The chemical problem at this site was to cover a mixed surface, on which hydrophobic side chains lay among charged residues and polar loop backbone. Burying the former is generally favorable, whereas stripping water from the latter carries a cost unless the binder supplies new partners. The target was an ACP S-malonyltransferase from Planctomycetota, possibly just one domain of it, and the binder was a nanobody. All structures here were modeled, so every effect on binding is a prediction and none is a measurement.

Target sequence: MRAIMADNDVHGQMNVMVSLLDSEAWREIWLGLNLSVRTFADLCLSHDVSDAVLWQACQKEQIVLITANRNKDGVDSLEATILACNTLTSLPVLTLADPNQISLSRPYANRVVESMLQYLLYIDNYRGVGRLWLP

Starting nanobody: QVQLQESGGGLVQAGGSLRLSCAASGSLSNIIRMGWYRQAPGKQRELVAAISPGGDTYYANSVKGRFTISRDNAANTVYLQMNSLKPEDTAVYYCNVIKQESEREIKAYWGQGTQVTVSS

Predicted structure:
């Protein structure tokens, strides 16, 4: 595991979360994980790539994807891709339960960041799970 | 609930072998994976090996080629065959089950642990 990355639908939420990761509350834990934040540009991906292409690229680069995407429709949807391709070595996708509350509530955003850090600290407990929820 | 009972730990000389067993009982539906963790004194617990209900396997790099995980679905039992044991393998070994409890809830279940001691 080398990085975290925001899907297209949660760029704003990622900015809030990264701000909190740099706060006094979380900075030491975040730095100790030795993870980066990666973007579509870092992976040389267009923002219009399919969920399947995005998921595969993240797995190849050992990146934990953060998203609000719950799409089940189509063979290249995120849910269909996880069902077909997920293995015991695969990193989970972290799914925001309520993306809007991250922007509206600092206490809620802190719970999301705390939950994310718990998953990342113990990531080997969650390999092969496919999808996890934030908080 | 899931109950896990480990057995097969003990003292062995370096280069030796042990076979750990884990019997699972209780509510065994919707299991995502079963596996073995270990914890050496003063260290964090680490995943050693895992197996899916479909038979896919995972091994930590430190044990690849030496350890083999397997399962008996009829007996709800997972095995860890440990060959070519090294002093660095000395730890308490824990059986673990990861289960989907509900749509949004994943739960880990743990056994009590079994001591493995590898003497030089």
């Amino acid at each position: 595991m080398r990085a975290i990355m925001a899907d297209n639908d949660v760029h704003g939420q990622m900015n809030v979360m990264v701000s909190l990761l740099d706060s006094e509350a979380w900075r030491e834990i975040w730095l100790g994980l030795n993870l980066s934040v990666r973007t579509f540009a870092d992976l040389c991906l267009s923002h219009d790539v399919s969920d399947a292409v995005l998921w595969q690229a993240c797995q190849k680069e050992q990146i934990v994807l953060i998203t609000a995407n719950r799409n089940k429709d189509g063979v290249d949807s995120l849910e269909a891709t996880i069902l077909a391709c997920n293995t015991l070595t695969s990193l989970p996708v972290l799914t925001l339960a309520d993306p809007n509350q991250i922007s509206l509530s600092r206490p809620y955003a802190n719970r999301v960041v705390e939950s994310m850090l718990q998953y990342l600290l113990y990531i080997d407990n969650y390999r092969g799970v496919g999808r996890l929820w934030l908080p | 609930q899931v109950q896990l009972q480990e057995s097969g730990g003990g003292l062995v000389q370096a280069g030796g072998s042990l076979r750990l067993s884990c019997a699972a009982s209780g509510s065994l539906s919707n299991i995502i994976r079963m596996g073995w963790y270990r914890q050496a004194p003063g260290k964090q617990r680490e995943l050693v090996a895992a197996i899916s209900p479909g038979g896919d396997t995972y091994y930590a790099n430190s044990v690849k080629g030496r350890f083999t995980i397997s399962r008996d679905n009829a007996a709800n039992t997972v095995y860890l065959q440990m060959n070519s044991l090294k002093p660095e393998d000395t730890a308490v070994y824990y059986c673990n089950v990861i289960k989907q409890e509900s749509e949004r809830e994943i739960k880990a279940y743990w056994g009590q642990g079994t001591q493995v001691t590898v003497s030089s």

Numbering runs sequentially along each chain, without any antibody convention. In the starting model, the nanobody's CDR2 residues Ser52, Asp56 and Tyr58 gathered around target Leu88, with Tyr58 also reaching Thr89 in the same loop. From CDR1, Ile32 lay against target Val129, while Arg33 touched Leu88 and hydrogen-bonded to the backbone of target Asp124 and Arg127. Framework Tyr37 made a hydrogen bond to target Asn125. In CDR3, Ile106 covered target Val129 and Leu132, and Arg104 rested on target Trp133. Each trial mutated the incumbent, the best design up to that point, and was judged against it.

The first trial made R104M in CDR3, and predicted affinity decreased. Arg104 had sat close to the like charge of target Arg70. Methionine removed that pairing and stayed on target Trp133, and the backbone of binder Glu103 gained a hydrogen bond to the same tryptophan. These changes looked helpful, so the contacts did not explain the loss. Arginine was kept.

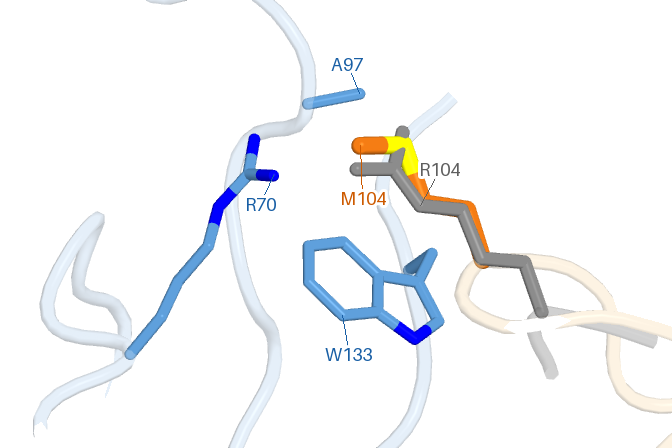
R104M beside target Arg70, Ala97 and Trp133, with the old side chain in gray, the new one in orange and the target's residues in blue. The close-ups each come from a single predicted structure, whose polar contacts are dashed; only those that persist from model to model count as bonds in the text.

Pairing I32T in CDR1 with K107R in CDR3 gave a far poorer predicted binder. Ile32 had covered target Val129, whereas Lys107 had no persistent contact. The variant could not be placed on the target with confidence, leaving no new contacts to read. A smaller, more polar threonine may have suited the valine badly, but the two mutations were not separated, and both were discarded.

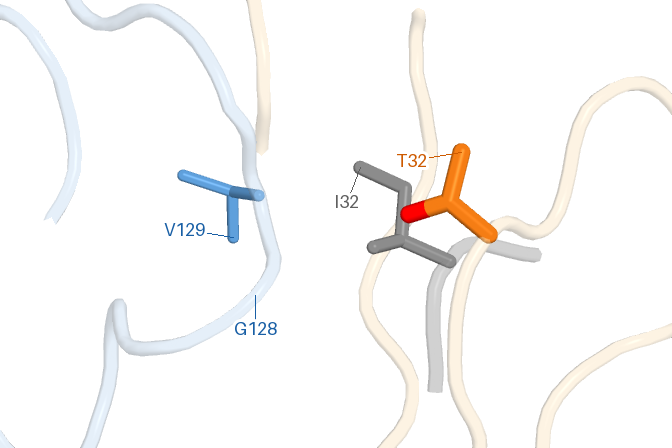
I32T near target Gly128 and Val129.

With R33Q in CDR1, the nanobody was much less likely to bind, by the model. Arg33 had linked target Leu88 to the backbone of Asp124 and Arg127, and with glutamine no reliable complex emerged. Glutamine can donate hydrogen bonds, but it is shorter and uncharged, which suggested that reach, positive charge or both mattered here.

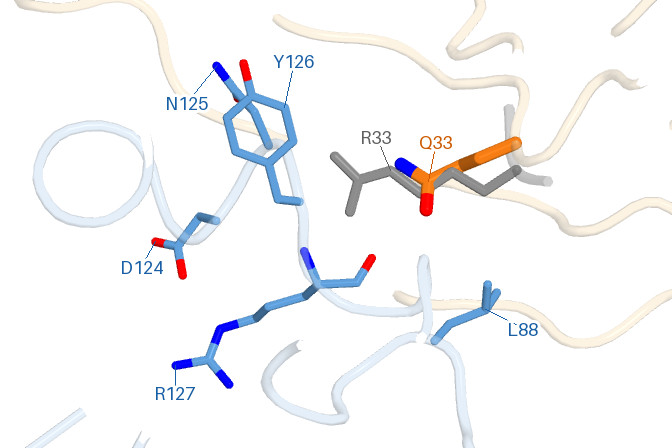
R33Q among target Leu88, Asp124, Asn125, Tyr126 and Arg127.

The next trial combined G54D and D56E in CDR2 and left predicted affinity essentially unchanged. Position 54 made no lasting contact as either residue. Asp56 had touched only target Leu88, while glutamate, longer by a methylene, also reached Thr87 and hydrogen-bonded to the Leu88 backbone. Either those additions were worth little or Asp54 offset them. The incumbent stayed.

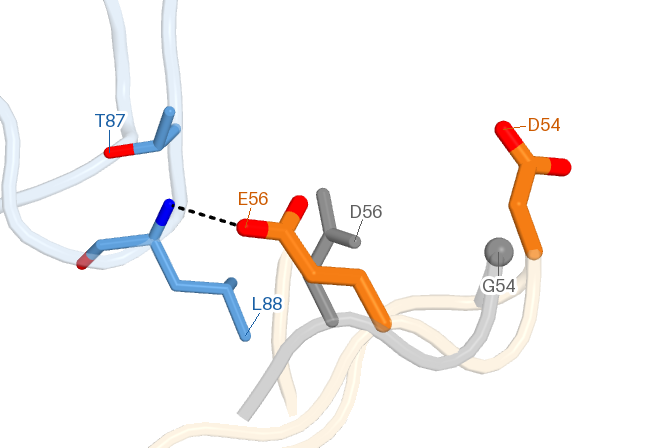
D56E and G54D, shown with target Thr87 and Leu88.

I32H in CDR1 increased predicted affinity. Histidine lay against target Val129 just as isoleucine had, so the contacts offered no clear reason. Its flat, compact ring may have covered the valine while presenting a polar edge to water. This variant became the incumbent.

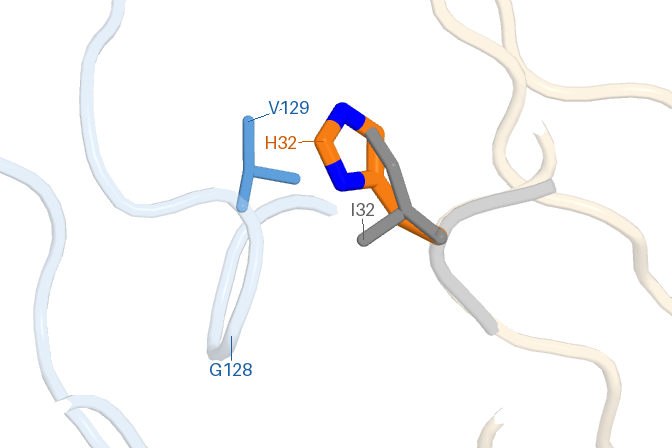
I32H next to target Gly128 and Val129.

At the same position, H32M was inferior by the score. Methionine kept the contact with target Val129, and the backbone of binder Glu103 picked up a hydrogen bond to target Trp133. With both isoleucine and methionine behind histidine, hydrophobicity alone did not seem to govern this position. His32 remained.

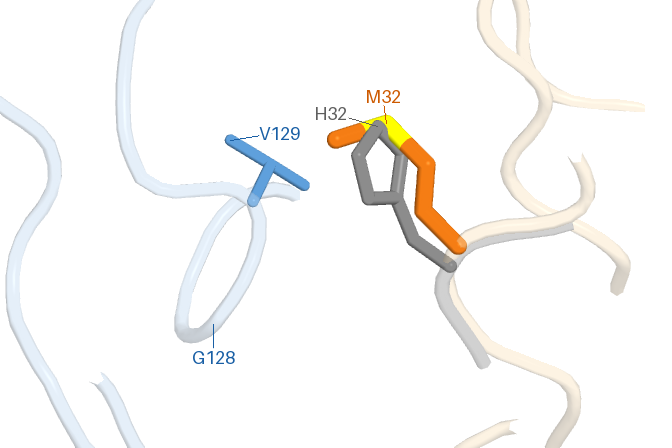
H32M alongside target Gly128 and Val129.

Predicted affinity was far lower after R33L in CDR1. In the incumbent, Arg33 leaned on target Leu88 and Asn125 and bonded to the Asp124 and Arg127 backbone. The leucine variant had no trustworthy placement. Leucine could in principle pack against Leu88, but its side chain has nothing to donate to backbone carbonyls, a plausible cause of the drop.

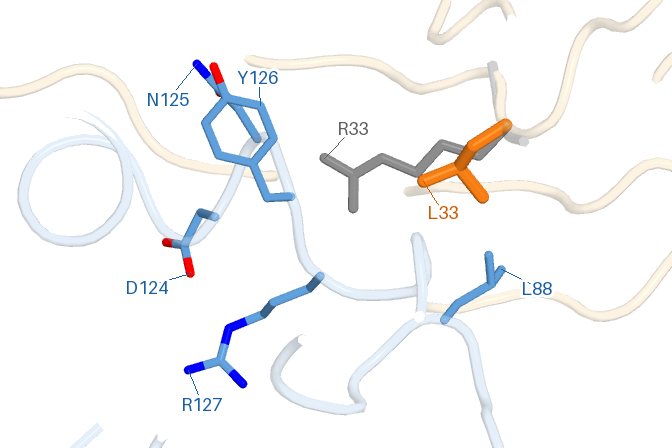
R33L, with the variant laid onto the earlier design's pose, among target Leu88, Asp124, Asn125, Tyr126 and Arg127.

R33K then produced a better predicted binder. Lysine preserved the contact with target Leu88 and the hydrogen bonds to the Asp124 and Arg127 backbone. Where arginine had packed against target Asn125, lysine bonded to that residue's backbone as well, although binder Asp56 largely slipped off Leu88. Carbonyls often converge at the end of a helix, and a compact ammonium group may have fitted among them better than a broad guanidinium. Lys33 joined His32 in the incumbent.

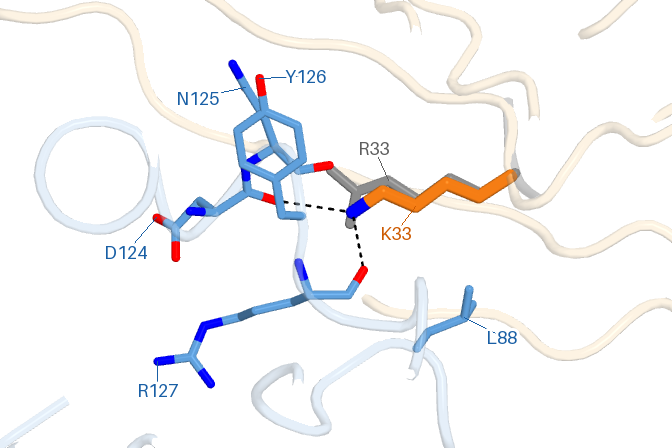
R33K with target Leu88, Asp124, Asn125, Tyr126 and Arg127.

D56E in CDR2 and R104M in CDR3 were tried together, and predicted affinity increased. Asp56 had only grazed target Leu88, whereas Glu56 packed against Thr87 and Leu88 and bonded to the Leu88 backbone. Met104 stayed on target Trp133 without placing a positive charge near Arg70, and the backbone bond from binder Glu103 to Trp133 appeared again.

Earlier, R104M alone had lowered predicted affinity and D56E with G54D had made no difference. Perhaps the longer acid mattered more once Asp56 had loosened in the Lys33 design, but neither mutation was isolated in this background. Both were carried forward.

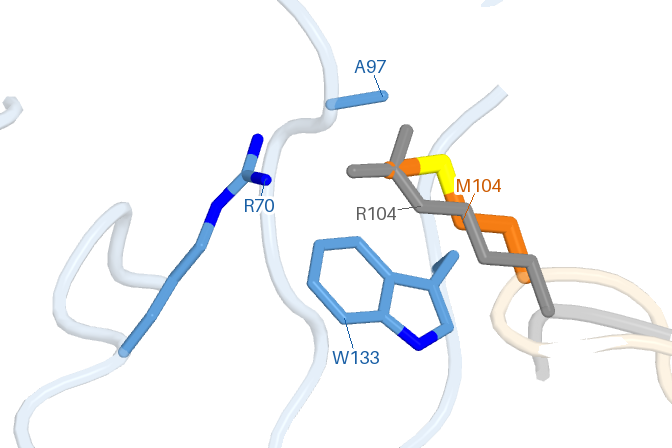
R104M near target Arg70, Ala97 and Trp133.

H32Y in CDR1 made the design less likely to bind, by the model. Tyrosine still met target Val129, but binder Ile106 lost a contact that it had by then formed with target Tyr126. The larger ring may have disturbed the neighboring CDR3 packing, and an aromatic side chain was evidently not sufficient in itself. Histidine was retained.

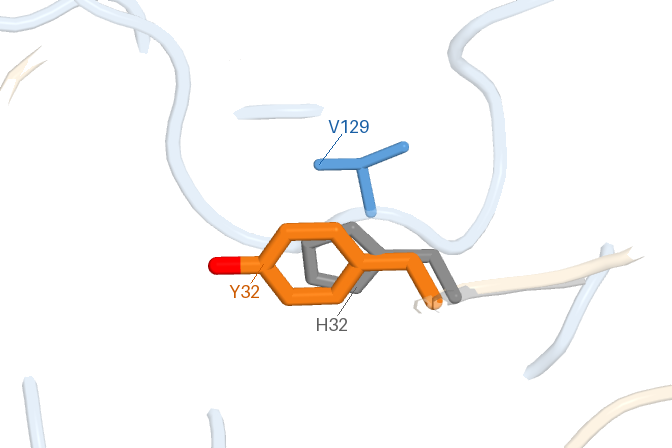
H32Y against target Val129.

The CDR3 pair I98V and A108L was superior by the score. Ile98 had rested on target Asn125, and the shorter valine only brushed Asn125 and Val129. Meanwhile Ala108, which had scarcely reached target Tyr126, gave way to a leucine lying against both Asn125 and Tyr126. Bulk had in effect moved from one position to the other. Valine may have made room for leucine to cover more of the helix, though the gain could be assigned only to the pair. Both entered the incumbent.

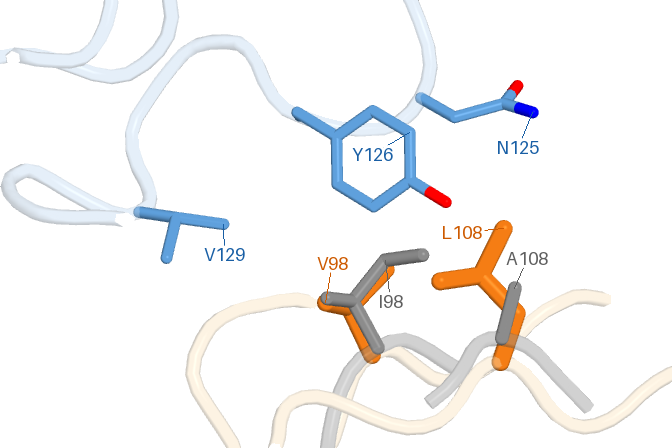
I98V and A108L beside target Asn125, Tyr126 and Val129.

Predicted affinity decreased sharply with H32D in CDR1 plus E56G in CDR2. Asp32 made only slight contact with target Val129, and Gly56 gave up Thr87 and the backbone bond, hardly reaching Leu88. Elsewhere, binder Lys33 lost its bond to target Asp124, Tyr37 its bond to Asn125, and Ile106 its contact with Tyr126. New packing of binder Ala50 on Leu88 and Trp110 on Asn125 did not compensate. Shortening both side chains seemed to loosen the wider interface, but the share due to each was unknown. Neither was kept.

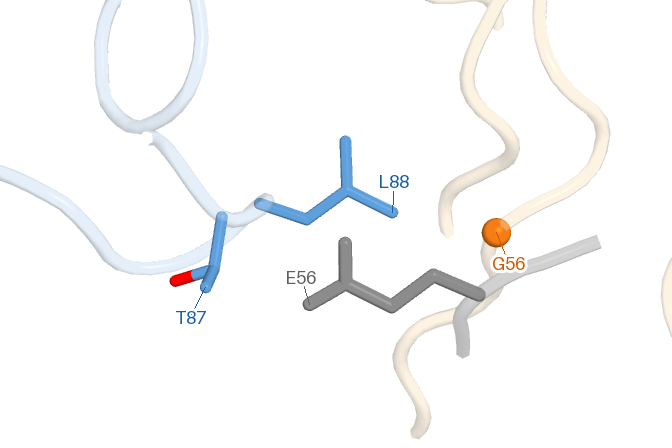
E56G next to target Thr87 and Leu88.

I106D in CDR3 yielded a much poorer predicted binder. Isoleucine had spanned target Tyr126, Val129 and Leu132. Aspartate kept only Val129 of these and bonded to the backbone of target Gly130, and the nanobody shifted on the target. Binder His32 left Val129, and Lys33 traded its bonds to the Asp124 and Asn125 backbone for one to Leu88. Binder Ala50 and Val98 settled against Leu88 and Val129, respectively. A carboxylate was probably too costly to bury in this hydrophobic patch, and the new contacts did not make up for it. Ile106 stayed.

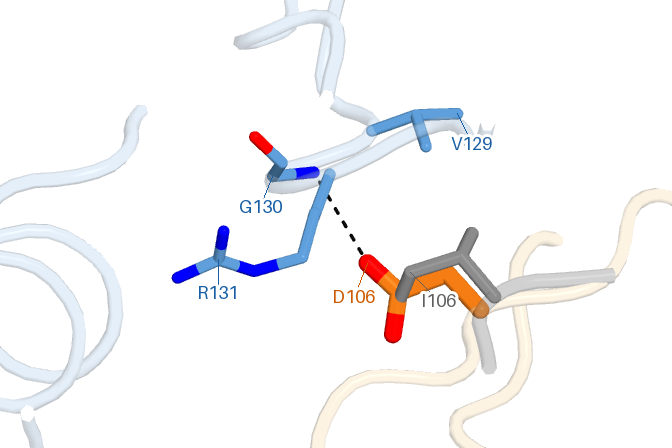
I106D with target Val129, Gly130 and Arg131, the old binder laid onto the new pose.

K33Y in CDR1 was far inferior by the score. Lys33 had touched target Leu88 while bonding to the backbone of Asp124, Asn125 and Arg127, and the tyrosine variant gave no dependable pose. A rigid, neutral ring with one hydroxyl was presumably unable to replace a flexible cation. This agreed with the results for glutamine and leucine, and lysine was kept.

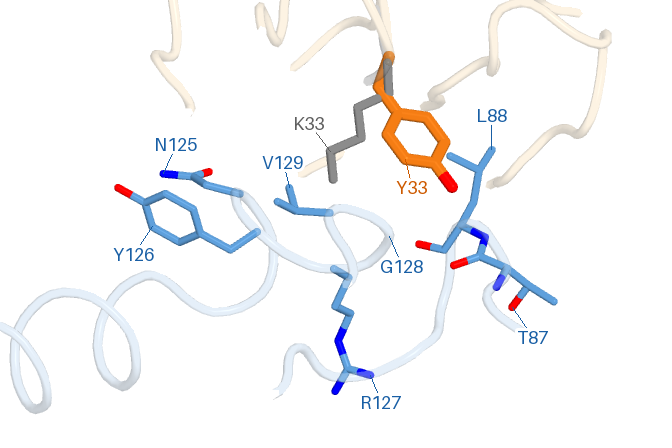
K33Y, with the variant laid onto the earlier design's pose, among target Thr87, Leu88, Asn125, Tyr126, Arg127, Gly128 and Val129.

After A50I in CDR2, predicted affinity was lower. Alanine had been at the very edge of contact with target Leu88. Isoleucine packed against it properly, but binder Tyr58 lost its own contact there. The added bulk apparently displaced a useful partner, and the mutation was dropped.

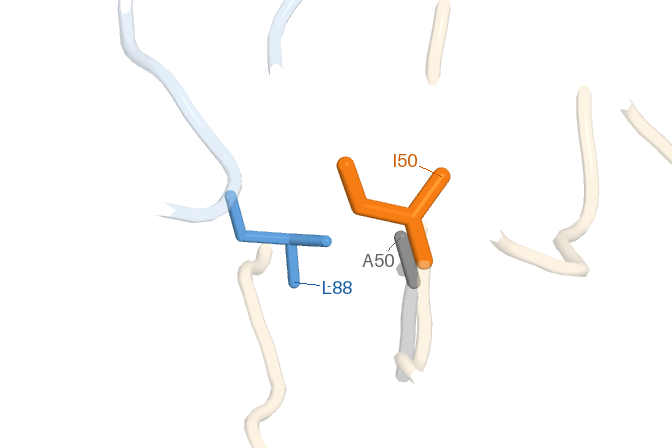
A50I beside target Leu88.

S52T, also in CDR2, gave a poorer predicted binder. Threonine touched target Leu88 as serine had, and binder Ala50 came into fuller contact with it too. No lost contact accounted for the decrease, though the extra methyl group may have crowded an already well-covered leucine. Ser52 remained.

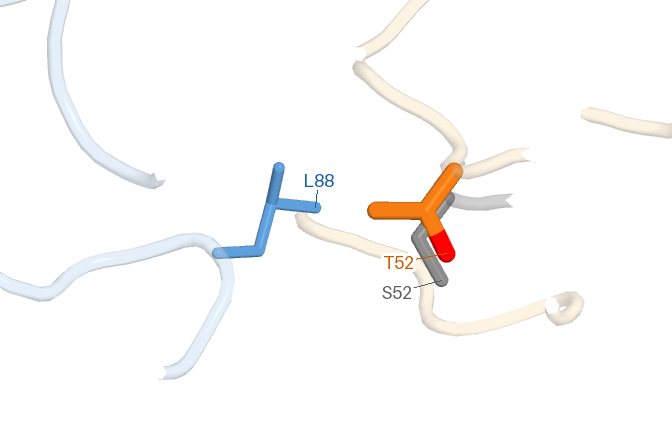
S52T against target Leu88.

The best design overall was therefore the one carrying I32H, R33K, D56E, I98V, R104M and A108L. Its predicted affinity was far higher than that of the starting nanobody, and its interface was modeled with confidence.

Final nanobody: QVQLQESGGGLVQAGGSLRLSCAASGSLSNIHKMGWYRQAPGKQRELVAAISPGGETYYANSVKGRFTISRDNAANTVYLQMNSLKPEDTAVYYCNVVKQESEMEIKLYWGQGTQVTVSS

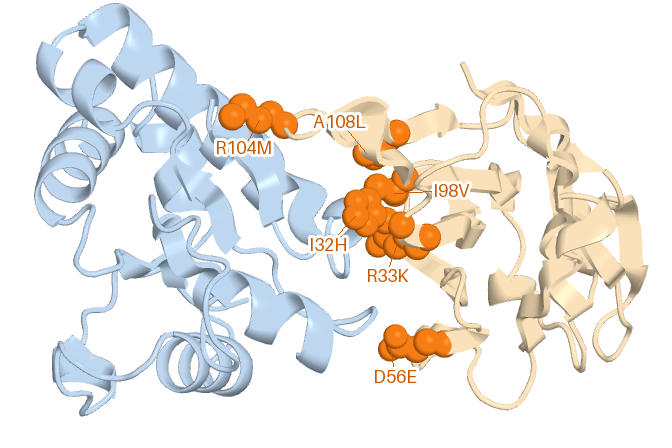
The whole final complex, with the target in pale blue, the binder in pale orange and the side chains that differ from the start as orange spheres.

The predictions favored a long, positively charged donor at binder position 33, with lysine ahead of arginine, facing the backbone of target Asp124, Asn125 and Arg127. Framework Tyr37 bonded to Asn125 nearby, though it was never varied. They also favored hydrophobic cover for target Tyr126, Val129 and Leu132, supplied by binder Ile106 and extended over Asn125 and Tyr126 by Leu108, in combination with Val98. At position 32, histidine was the preferred partner for Val129.

Around target Leu88, the models preferred small residues at binder positions 50 and 52, alongside Tyr58. Glu56, reaching the Leu88 backbone, and Met104, on target Trp133, were favored as a pair, with no independent benefit shown for either. The changes to avoid, by these predictions, were a neutral residue at 33, aspartate at 106, extra bulk at 50 or 52, and the joint shortening of 32 and 56.